# Mutating a nanobody against an HPr family phosphocarrier protein

Target, an HPr family phosphocarrier protein from Acetobacteraceae: MSQDLFVRELRIVNRLGLHARAAAKLVTTAEGYEAETTVERAGNVVSALSIMGLMMLGAGEGETILVRSHGQQAREALEAVVALISDGFGERD

Starting nanobody, numbered sequentially along the chain: QVQLQESGGGLVQPGGSLRLSCAASGDNIRIYIAGWYRQAPGHQRELVAVKSSSDSTTYTESVKGRFTISRDNARKMVYLQMNSLKPEDTAVYYCNAAIRRSSSIPGIWRNYWGQGTQVTVSS

Co-folded model of the target and the binder:
């Protein structure tokens, strides 16, 4: 029943955006699933397992990113990553 | 400079087969994730199949068992073998790939789309 590939368009909501701590949380979340997740901004695509790549995207507050997942647990991975990003990576300001 | 060009579309009967090809052009390029999307009139573009650089593949449910994605990294080609075609497979099929030049920063890829090739399945 689950699809093996999912895409979500998201807007960054935390003040600091996809900085080092946020990127580390994203990597930890994505690596827990049997899926390959990517993040895209402005046409640039990086693996969700690359802290350096995630930081170099330069995704700041208010900017739009695309998150894609595929593989055995693609739906679960995408939902977890979407939840993390939508919660602003747990950052209150 | 980097371009994707699809070919192999056409008119085919239900139950028939087609093989789509996507050629990636450009000097010293590397392909990360590549795949096929399709768009029927009045519908959003949807994923059909994707193949990662680690050779994992993913298919949308409606094509599993009928379609096979493959790639030839030496020739910079991505293929979609479509068997047991149905009228609901009628769409423009687009090649999509994340590509970088060998001289660029590893781990950062640029997304590209082809222009599309029409597949029509009709009696």
């Amino acid at each position: 029943m689950s699809q093996d590939l999912f895409v979500r368009e998201l807007r960054i909501v935390n003040r600091l955006g996809l900085h080092a701590r946020a990127a580390a949380k994203l990597v930890t979340t994505a690596e827990g699933y049997e899926a390959e997740t990517t993040v895209e901004r402005a046409g640039n695509v990086v693996s969700a397992l690359s802290i350096m790549g995630l930081m170099m995207l330069g995704a700041g507050e208010g900017e739009t990113i695309l998150v894609r997942s595929h593989g055995q647990q693609a739906r679960e991975a995408l939902e977890a990553v979407v939840a993390l990003i939508s919660d602003g990576f747990g950052e209150r300001d | 400079q980097v371009q994707l060009q699809e070919s192999g579309g056409g008119l085919v009967q239900p139950g028939g087969s087609l093989r789509l090809s996507c050629a990636a052009s450009g000097d010293n390029i590397r392909i990360y994730i590549a795949g096929w999307y399709r768009q029927a009139p009045g519908h959003q573009r949807e994923l059909v199949a994707v193949k990662s650089s680690s050779d994992s593949t993913t298919y949308t449910e409606s094509v599993k068992g009928r379609f096979t994605i493959s790639r030839d990294n030496a020739r910079k080609m991505v293929y979609l073998q479509m068997n047991s075609l149905k009228p609901e497979d009628t769409a423009v099929y687009y090649c999509n790939a994340a590509i970088r030049r060998s001289s660029s920063i590893p781990g950062i890829w640029r997304n590209y789309w082809g222009q599309g090739t029409q597949v029509t399945v009709s009696s």

All structures and outcomes here come from computed predictions, and no affinity has been measured.

## Glycine in place of Val50

The binder's Val50, in CDR2, packs against the target's His70. Taken alone, the glycine mutant is predicted to bind far less tightly than the starting nanobody, which remains the working design. No reliable pose emerges. Glycine removes the side chain and loosens the backbone, either of which might be costly in this setting.

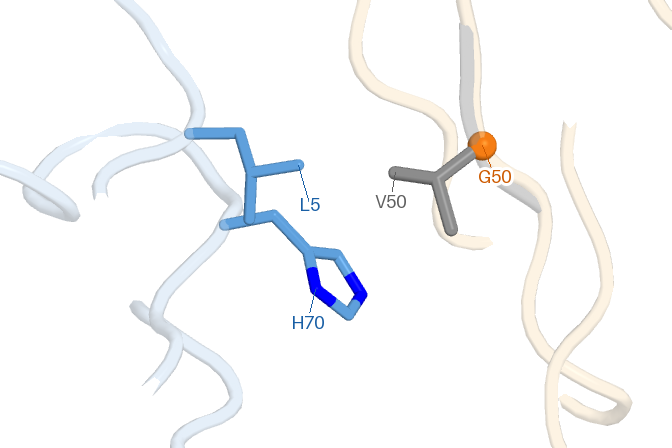
Glycine in place of Val50, overlaid on the earlier pose near target Leu5 and His70, with the old side chain gray, the new residue orange and the target blue. Dashes in these pictures mark polar contacts in a single prediction; only those that persist from model to model count as bonds in the text.

## Tyrosine in place of Ser52, glutamine in place of Arg110

The binder's Ser52 hydrogen-bonds to target Glu36. Its Arg110, in CDR3, packs on target Gly43 and hydrogen-bonds to Asn44 and the backbone of Ala42. With both mutations in place, predicted binding falls steeply, and the pair is discarded. The complex cannot be modelled with confidence. Tyrosine may be too bulky, or glutamine too short to replace arginine's bonds, but the effects cannot be separated.

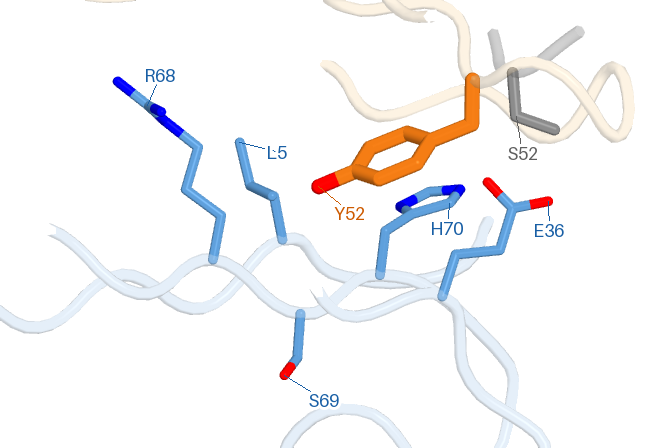
Tyrosine in place of Ser52, near target Glu36, Arg68 and His70.

## Glutamate in place of Gly107, threonine in place of Asn111

In CDR3, Gly107 only grazes target Val45 and Val46, while Asn111 packs on target Glu40 and Gly43 and forms a backbone-to-backbone hydrogen bond with Gly43. The computed interface is far worse than that of the working design, so neither mutation is kept. With no dependable pose, this mutant cannot tell us whether the added charge or the branched threonine is responsible.

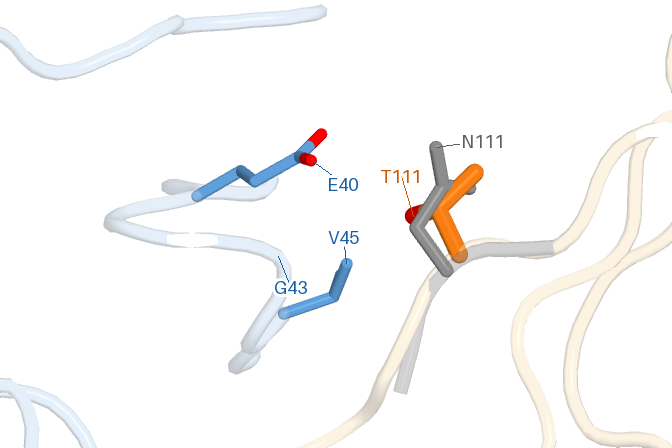
Threonine in place of Asn111, overlaid on the earlier pose near target Glu40, Gly43 and Val45.

## Serine in place of Asn111

Here only Asn111 changes, the binder residue lying against target Glu40 and Gly43. Given serine, the nanobody is expected to bind more strongly, and this mutant becomes the working design.

Ser111 keeps the backbone bond and the packing with Gly43 but gives up Glu40. Elsewhere, binder Leu47 and Thr58 gain packing on target Phe6. A smaller side chain may let the nanobody settle more favorably while preserving the backbone pairing.

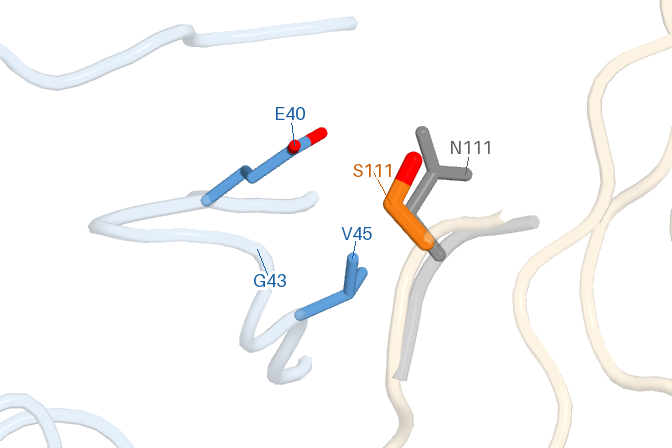
Serine in place of Asn111, near target Glu40, Gly43 and Val45.

## Glutamate in place of Ile33

The binder's Ile33, in CDR1, packs on target His70. On its own, the glutamate mutant is predicted to bind much less tightly than the working design and is set aside. It has no convincing pose. A carboxylate is costly to strip of water, and here it would replace a nonpolar contact close to the target's acidic Glu36, which plausibly explains the loss.

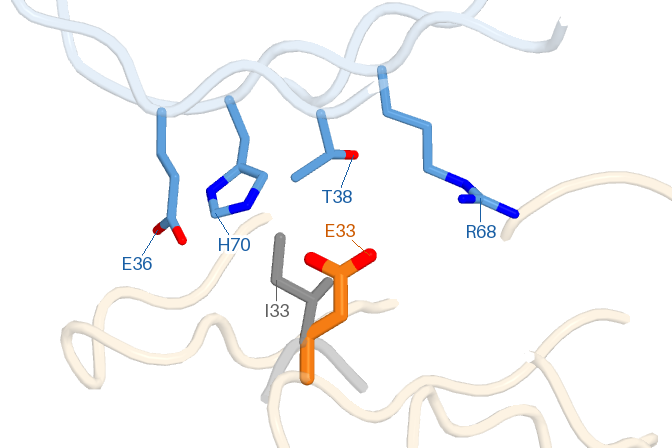
Glutamate in place of Ile33, near target Glu36, Thr38, Arg68 and His70.

## Glutamate in place of Ile33, phenylalanine in place of Trp109

The mutation at Ile33, beside target His70, is now paired with one in CDR3, where Trp109 packs on target Val45 and shares a backbone hydrogen bond with it. With the pair in place, modelled binding drops sharply, and the working design stands. Again the pose is uncertain. Because Glu33 alone produces such a loss, we learn little about phenylalanine.

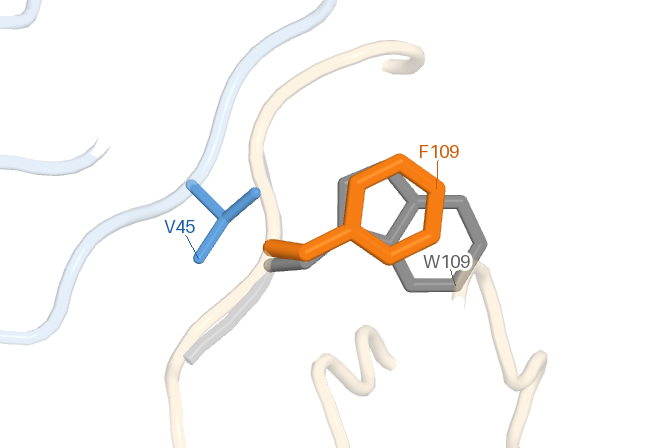
Phenylalanine in place of Trp109, beside target Val45.

## Proline in place of Ile105

In the working design, Ile105 of CDR3 makes only glancing contact with target Met56. The predicted interface for the proline mutant is far poorer, and the mutation is dropped. No trustworthy pose is found. So light a contact hardly explains the loss; proline, which restricts the backbone and lacks an amide hydrogen, may instead distort the loop.

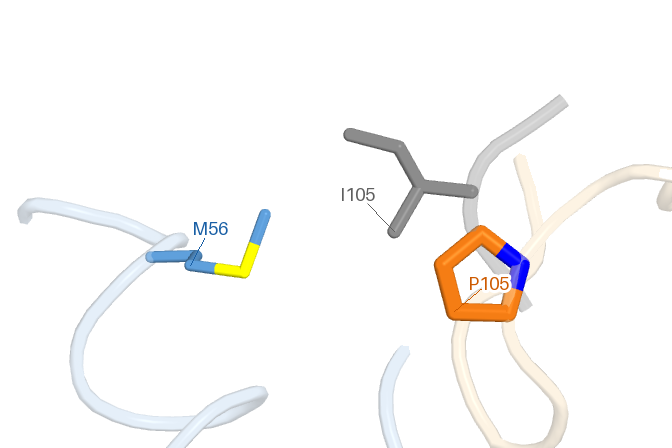
Proline in place of Ile105, beside target Met56.

## Asparagine in place of Tyr32

The binder's Tyr32, in CDR1, hydrogen-bonds to target Glu36 and packs on Glu36 and Thr38. With asparagine here, the nanobody is expected to bind much more weakly, so tyrosine stays. The mutant cannot be placed reliably on the target. Asparagine can form hydrogen bonds, but it probably lacks the reach and broad packing surface of the aromatic ring.

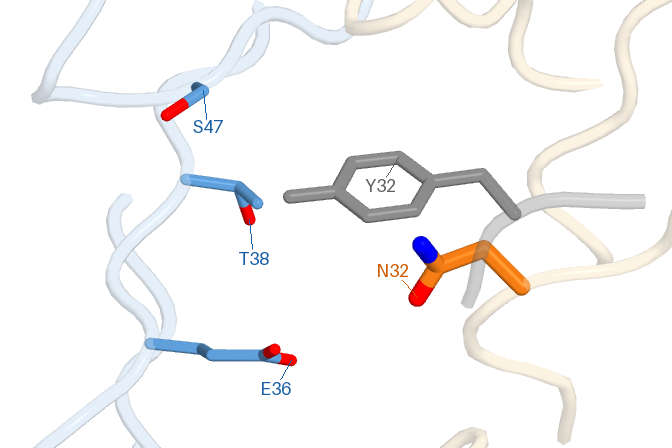
Asparagine in place of Tyr32, near target Glu36, Thr38 and Ser47.

## Glycine in place of Ser52, glutamate in place of Gly107

The binder's Ser52 now only brushes target Glu36 and His70, as Gly107 does target Val45 and Val46. Taken together, these mutations are predicted to tighten binding, and both enter the working design.

Gly52 hydrogen-bonds to target His70 through its backbone, and Glu107 packs on target Gly53. The binder's Ser53 also gains backbone and side-chain hydrogen bonds to target Glu36. Glycine may let CDR2 fit more closely while glutamate extends the reach of CDR3, though neither can be credited alone.

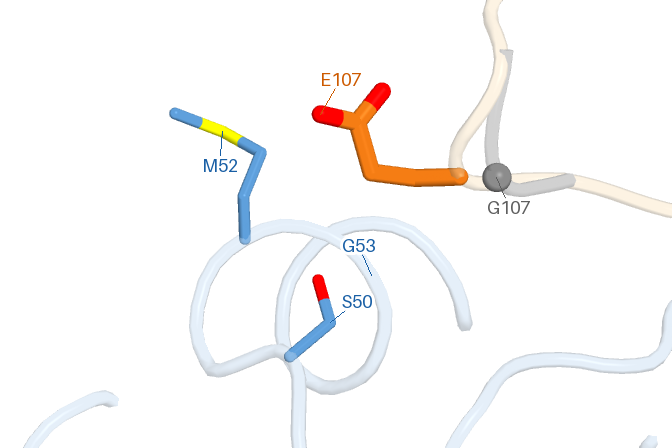
Glutamate in place of Gly107, near target Ser50, Met52 and Gly53.

## Tyrosine in place of Ile105

At this stage, the binder's Ile105 packs on target Met56. With tyrosine in place, predicted binding falls, and isoleucine is retained. Tyr105 still packs on Met56, so the contacts do not explain the decline. An aliphatic side chain may simply fit this methionine better than a large ring does.

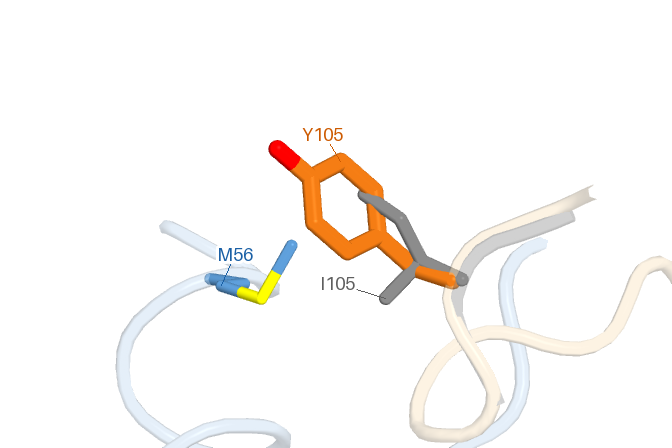
Tyrosine in place of Ile105, beside target Met56.

## Threonine in place of Ser111

The binder's Ser111 packs on target Gly43 and pairs with its backbone. The computed interface for threonine is much worse than that of the working design, and serine stays.

No credible pose remains, although threonine adds only a methyl group. Both serine and the larger asparagine support a pose here, so branching next to the backbone is a likelier problem than size. Threonine could therefore also account for the earlier loss when it accompanied Glu107.

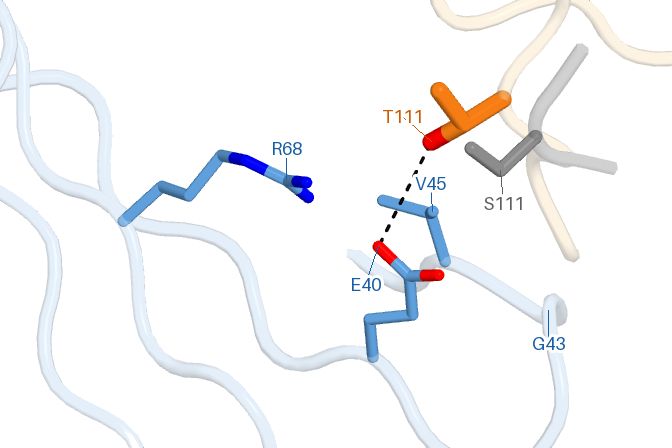
Threonine in place of Ser111, near target Glu40, Gly43, Val45 and Arg68.

## Glycine in place of Trp109

The binder's Trp109 meets target Val45 through both packing and a backbone hydrogen bond. If it becomes glycine, the nanobody is expected to bind far more weakly, so the working design is unchanged.

The backbone bond survives and binder Ile108 gains contact with target Val46, but the packing of residue 109 disappears, as do the contacts of binder Tyr32 with target Glu36 and Thr38. A bulky side chain here may help hold the loops in position.

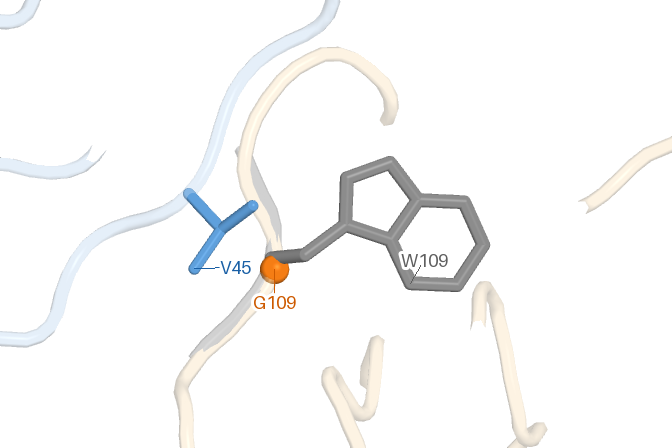
Glycine in place of Trp109, beside target Val45.

## Glycine in place of Val50, phenylalanine in place of Trp109

The binder's Val50 still packs on target His70, and Trp109 still packs and pairs with target Val45. This double mutant is predicted to bind far more tightly and becomes the working design.

Gly50 scarcely reaches His70, and Phe109 keeps only the backbone bond to Val45. Binder Leu47 gains packing on target Val7 and His70. Binder Tyr32 leaves target Glu36 for Ser47, while binder Thr58 loses its hydrogen bond to the backbone of target Gly71. The smaller residues apparently let the interface reseat, with phenylalanine perhaps preserving enough bulk to support the loop.

Both mutations appeared earlier in much poorer mutants. The different result for Gly50 may depend on Phe109, on the mutations accumulated since, or on both.

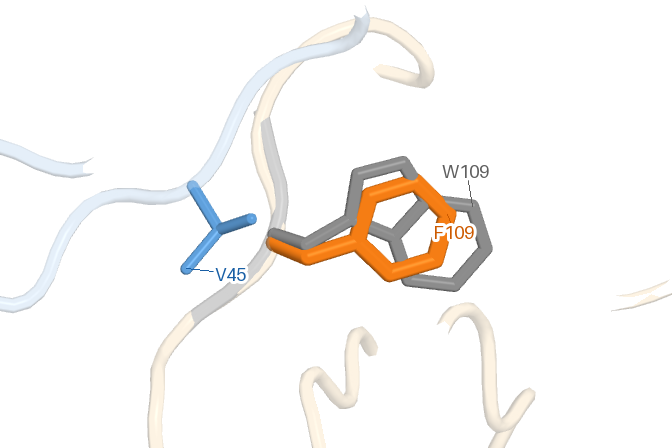
Phenylalanine in place of Trp109, beside target Val45.

## Serine in place of Gly52, alanine in place of Ser53

The binder's Gly52 now sits at the edge of contact with target Glu36 and His70, while its Ser53 hydrogen-bonds to Glu36 through both backbone and side chain. With these mutations in place, predicted binding falls a long way, and neither is adopted. The pose is unresolved. Alanine removes a hydroxyl suited to the carboxylate, and serine may crowd the reseated loop; either could be responsible.

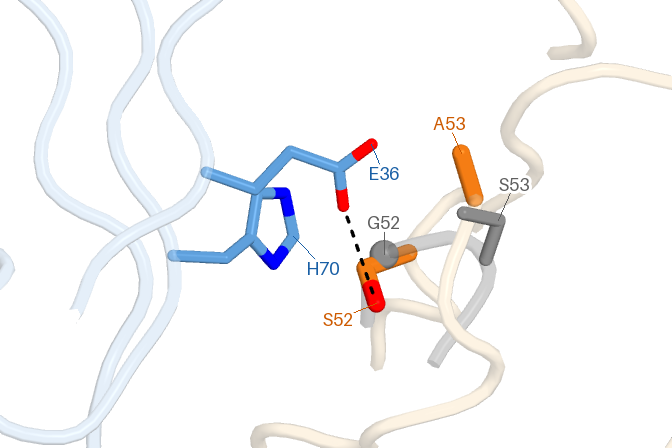
Serine in place of Gly52 and alanine in place of Ser53, near target Glu36 and His70.

## Threonine in place of Glu107

The binder's Glu107 packs on target Gly53, in a helix. The modelled interface for threonine is far worse, so glutamate is kept. No pose is well supported. Glutamate has no salt bridge to lose, and glycine was tolerated earlier, so the branched threonine may be disturbing the shape of CDR3 as well as shortening its reach.

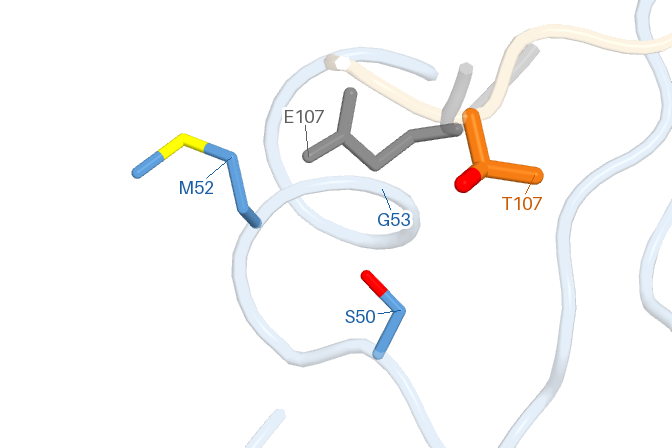
Threonine in place of Glu107, overlaid on the earlier pose near target Ser50, Met52 and Gly53.

## Valine in place of Ile29

The binder's Ile29, in CDR1, has no persistent contact with the target. With valine here, the nanobody is expected to bind less strongly, and the mutation is not kept.

Val29 makes no lasting contact either. Binder Pro106 gains packing on target Met52, Gly53 and Met56, but binder Tyr32, Leu47 and Ser56 lose packing on target Ser47, His70 and Glu36, respectively. The effect is presumably indirect, through the way residue 29 supports its loop.

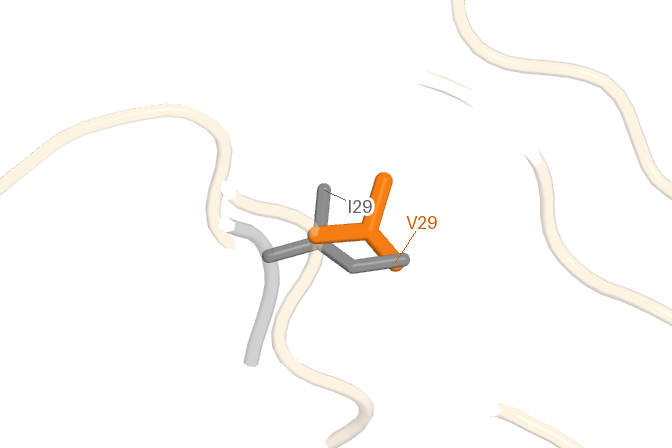
Valine in place of Ile29, with no target residue close enough to draw.

## The final design

The best design carries Gly50, Gly52, Glu107, Phe109 and Ser111. Its interface is confidently modelled, and it is predicted to bind far better than the starting nanobody.

Final sequence: QVQLQESGGGLVQPGGSLRLSCAASGDNIRIYIAGWYRQAPGHQRELVAGKGSSDSTTYTESVKGRFTISRDNARKMVYLQMNSLKPEDTAVYYCNAAIRRSSSIPEIFRSYWGQGTQVTVSS

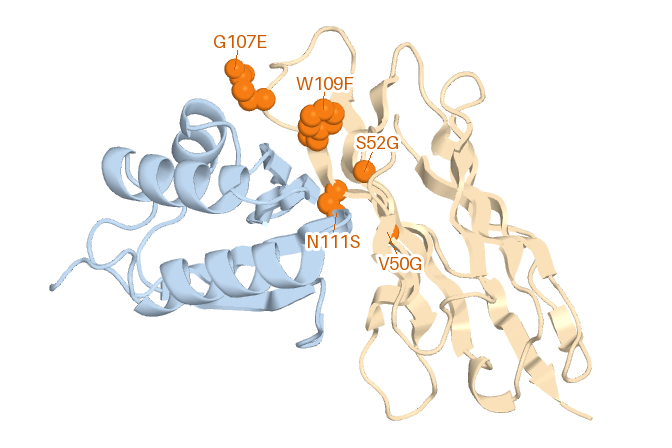
The final complex, with the target pale blue, the binder pale orange and the mutated side chains as orange spheres.

## What this target wants from a binder

The predictions favor a CDR3 that pairs backbone to backbone with target Gly43 and Val45, with a small, unbranched serine at binder position 111 and an aromatic residue at 109. Between them, Arg110 hydrogen-bonds to target Ala42 and Asn44. Binder Ile105 and Ile108 supply aliphatic packing on target Met56, and Glu107 reaches target Gly53.

Around target Thr38 and His70, the models favor the binder's aromatic Tyr32 and nonpolar Ile33, with Leu47 and Thr58 covering target His70 and Phe6. Target Glu36 takes hydrogen bonds from binder serines 53, 54 and 56. Glycines at binder positions 50 and 52 suit the final combination, although each was gained alongside another mutation, and Gly50 alone fared poorly in the starting nanobody.

The predictions argue against glutamate at binder position 33, asparagine at 32, proline or tyrosine at 105, glycine at 109, and threonine at 107 or 111. Even trimming Ile29, away from the contact surface, is disfavored, which suggests that loop shape matters alongside the contacts themselves.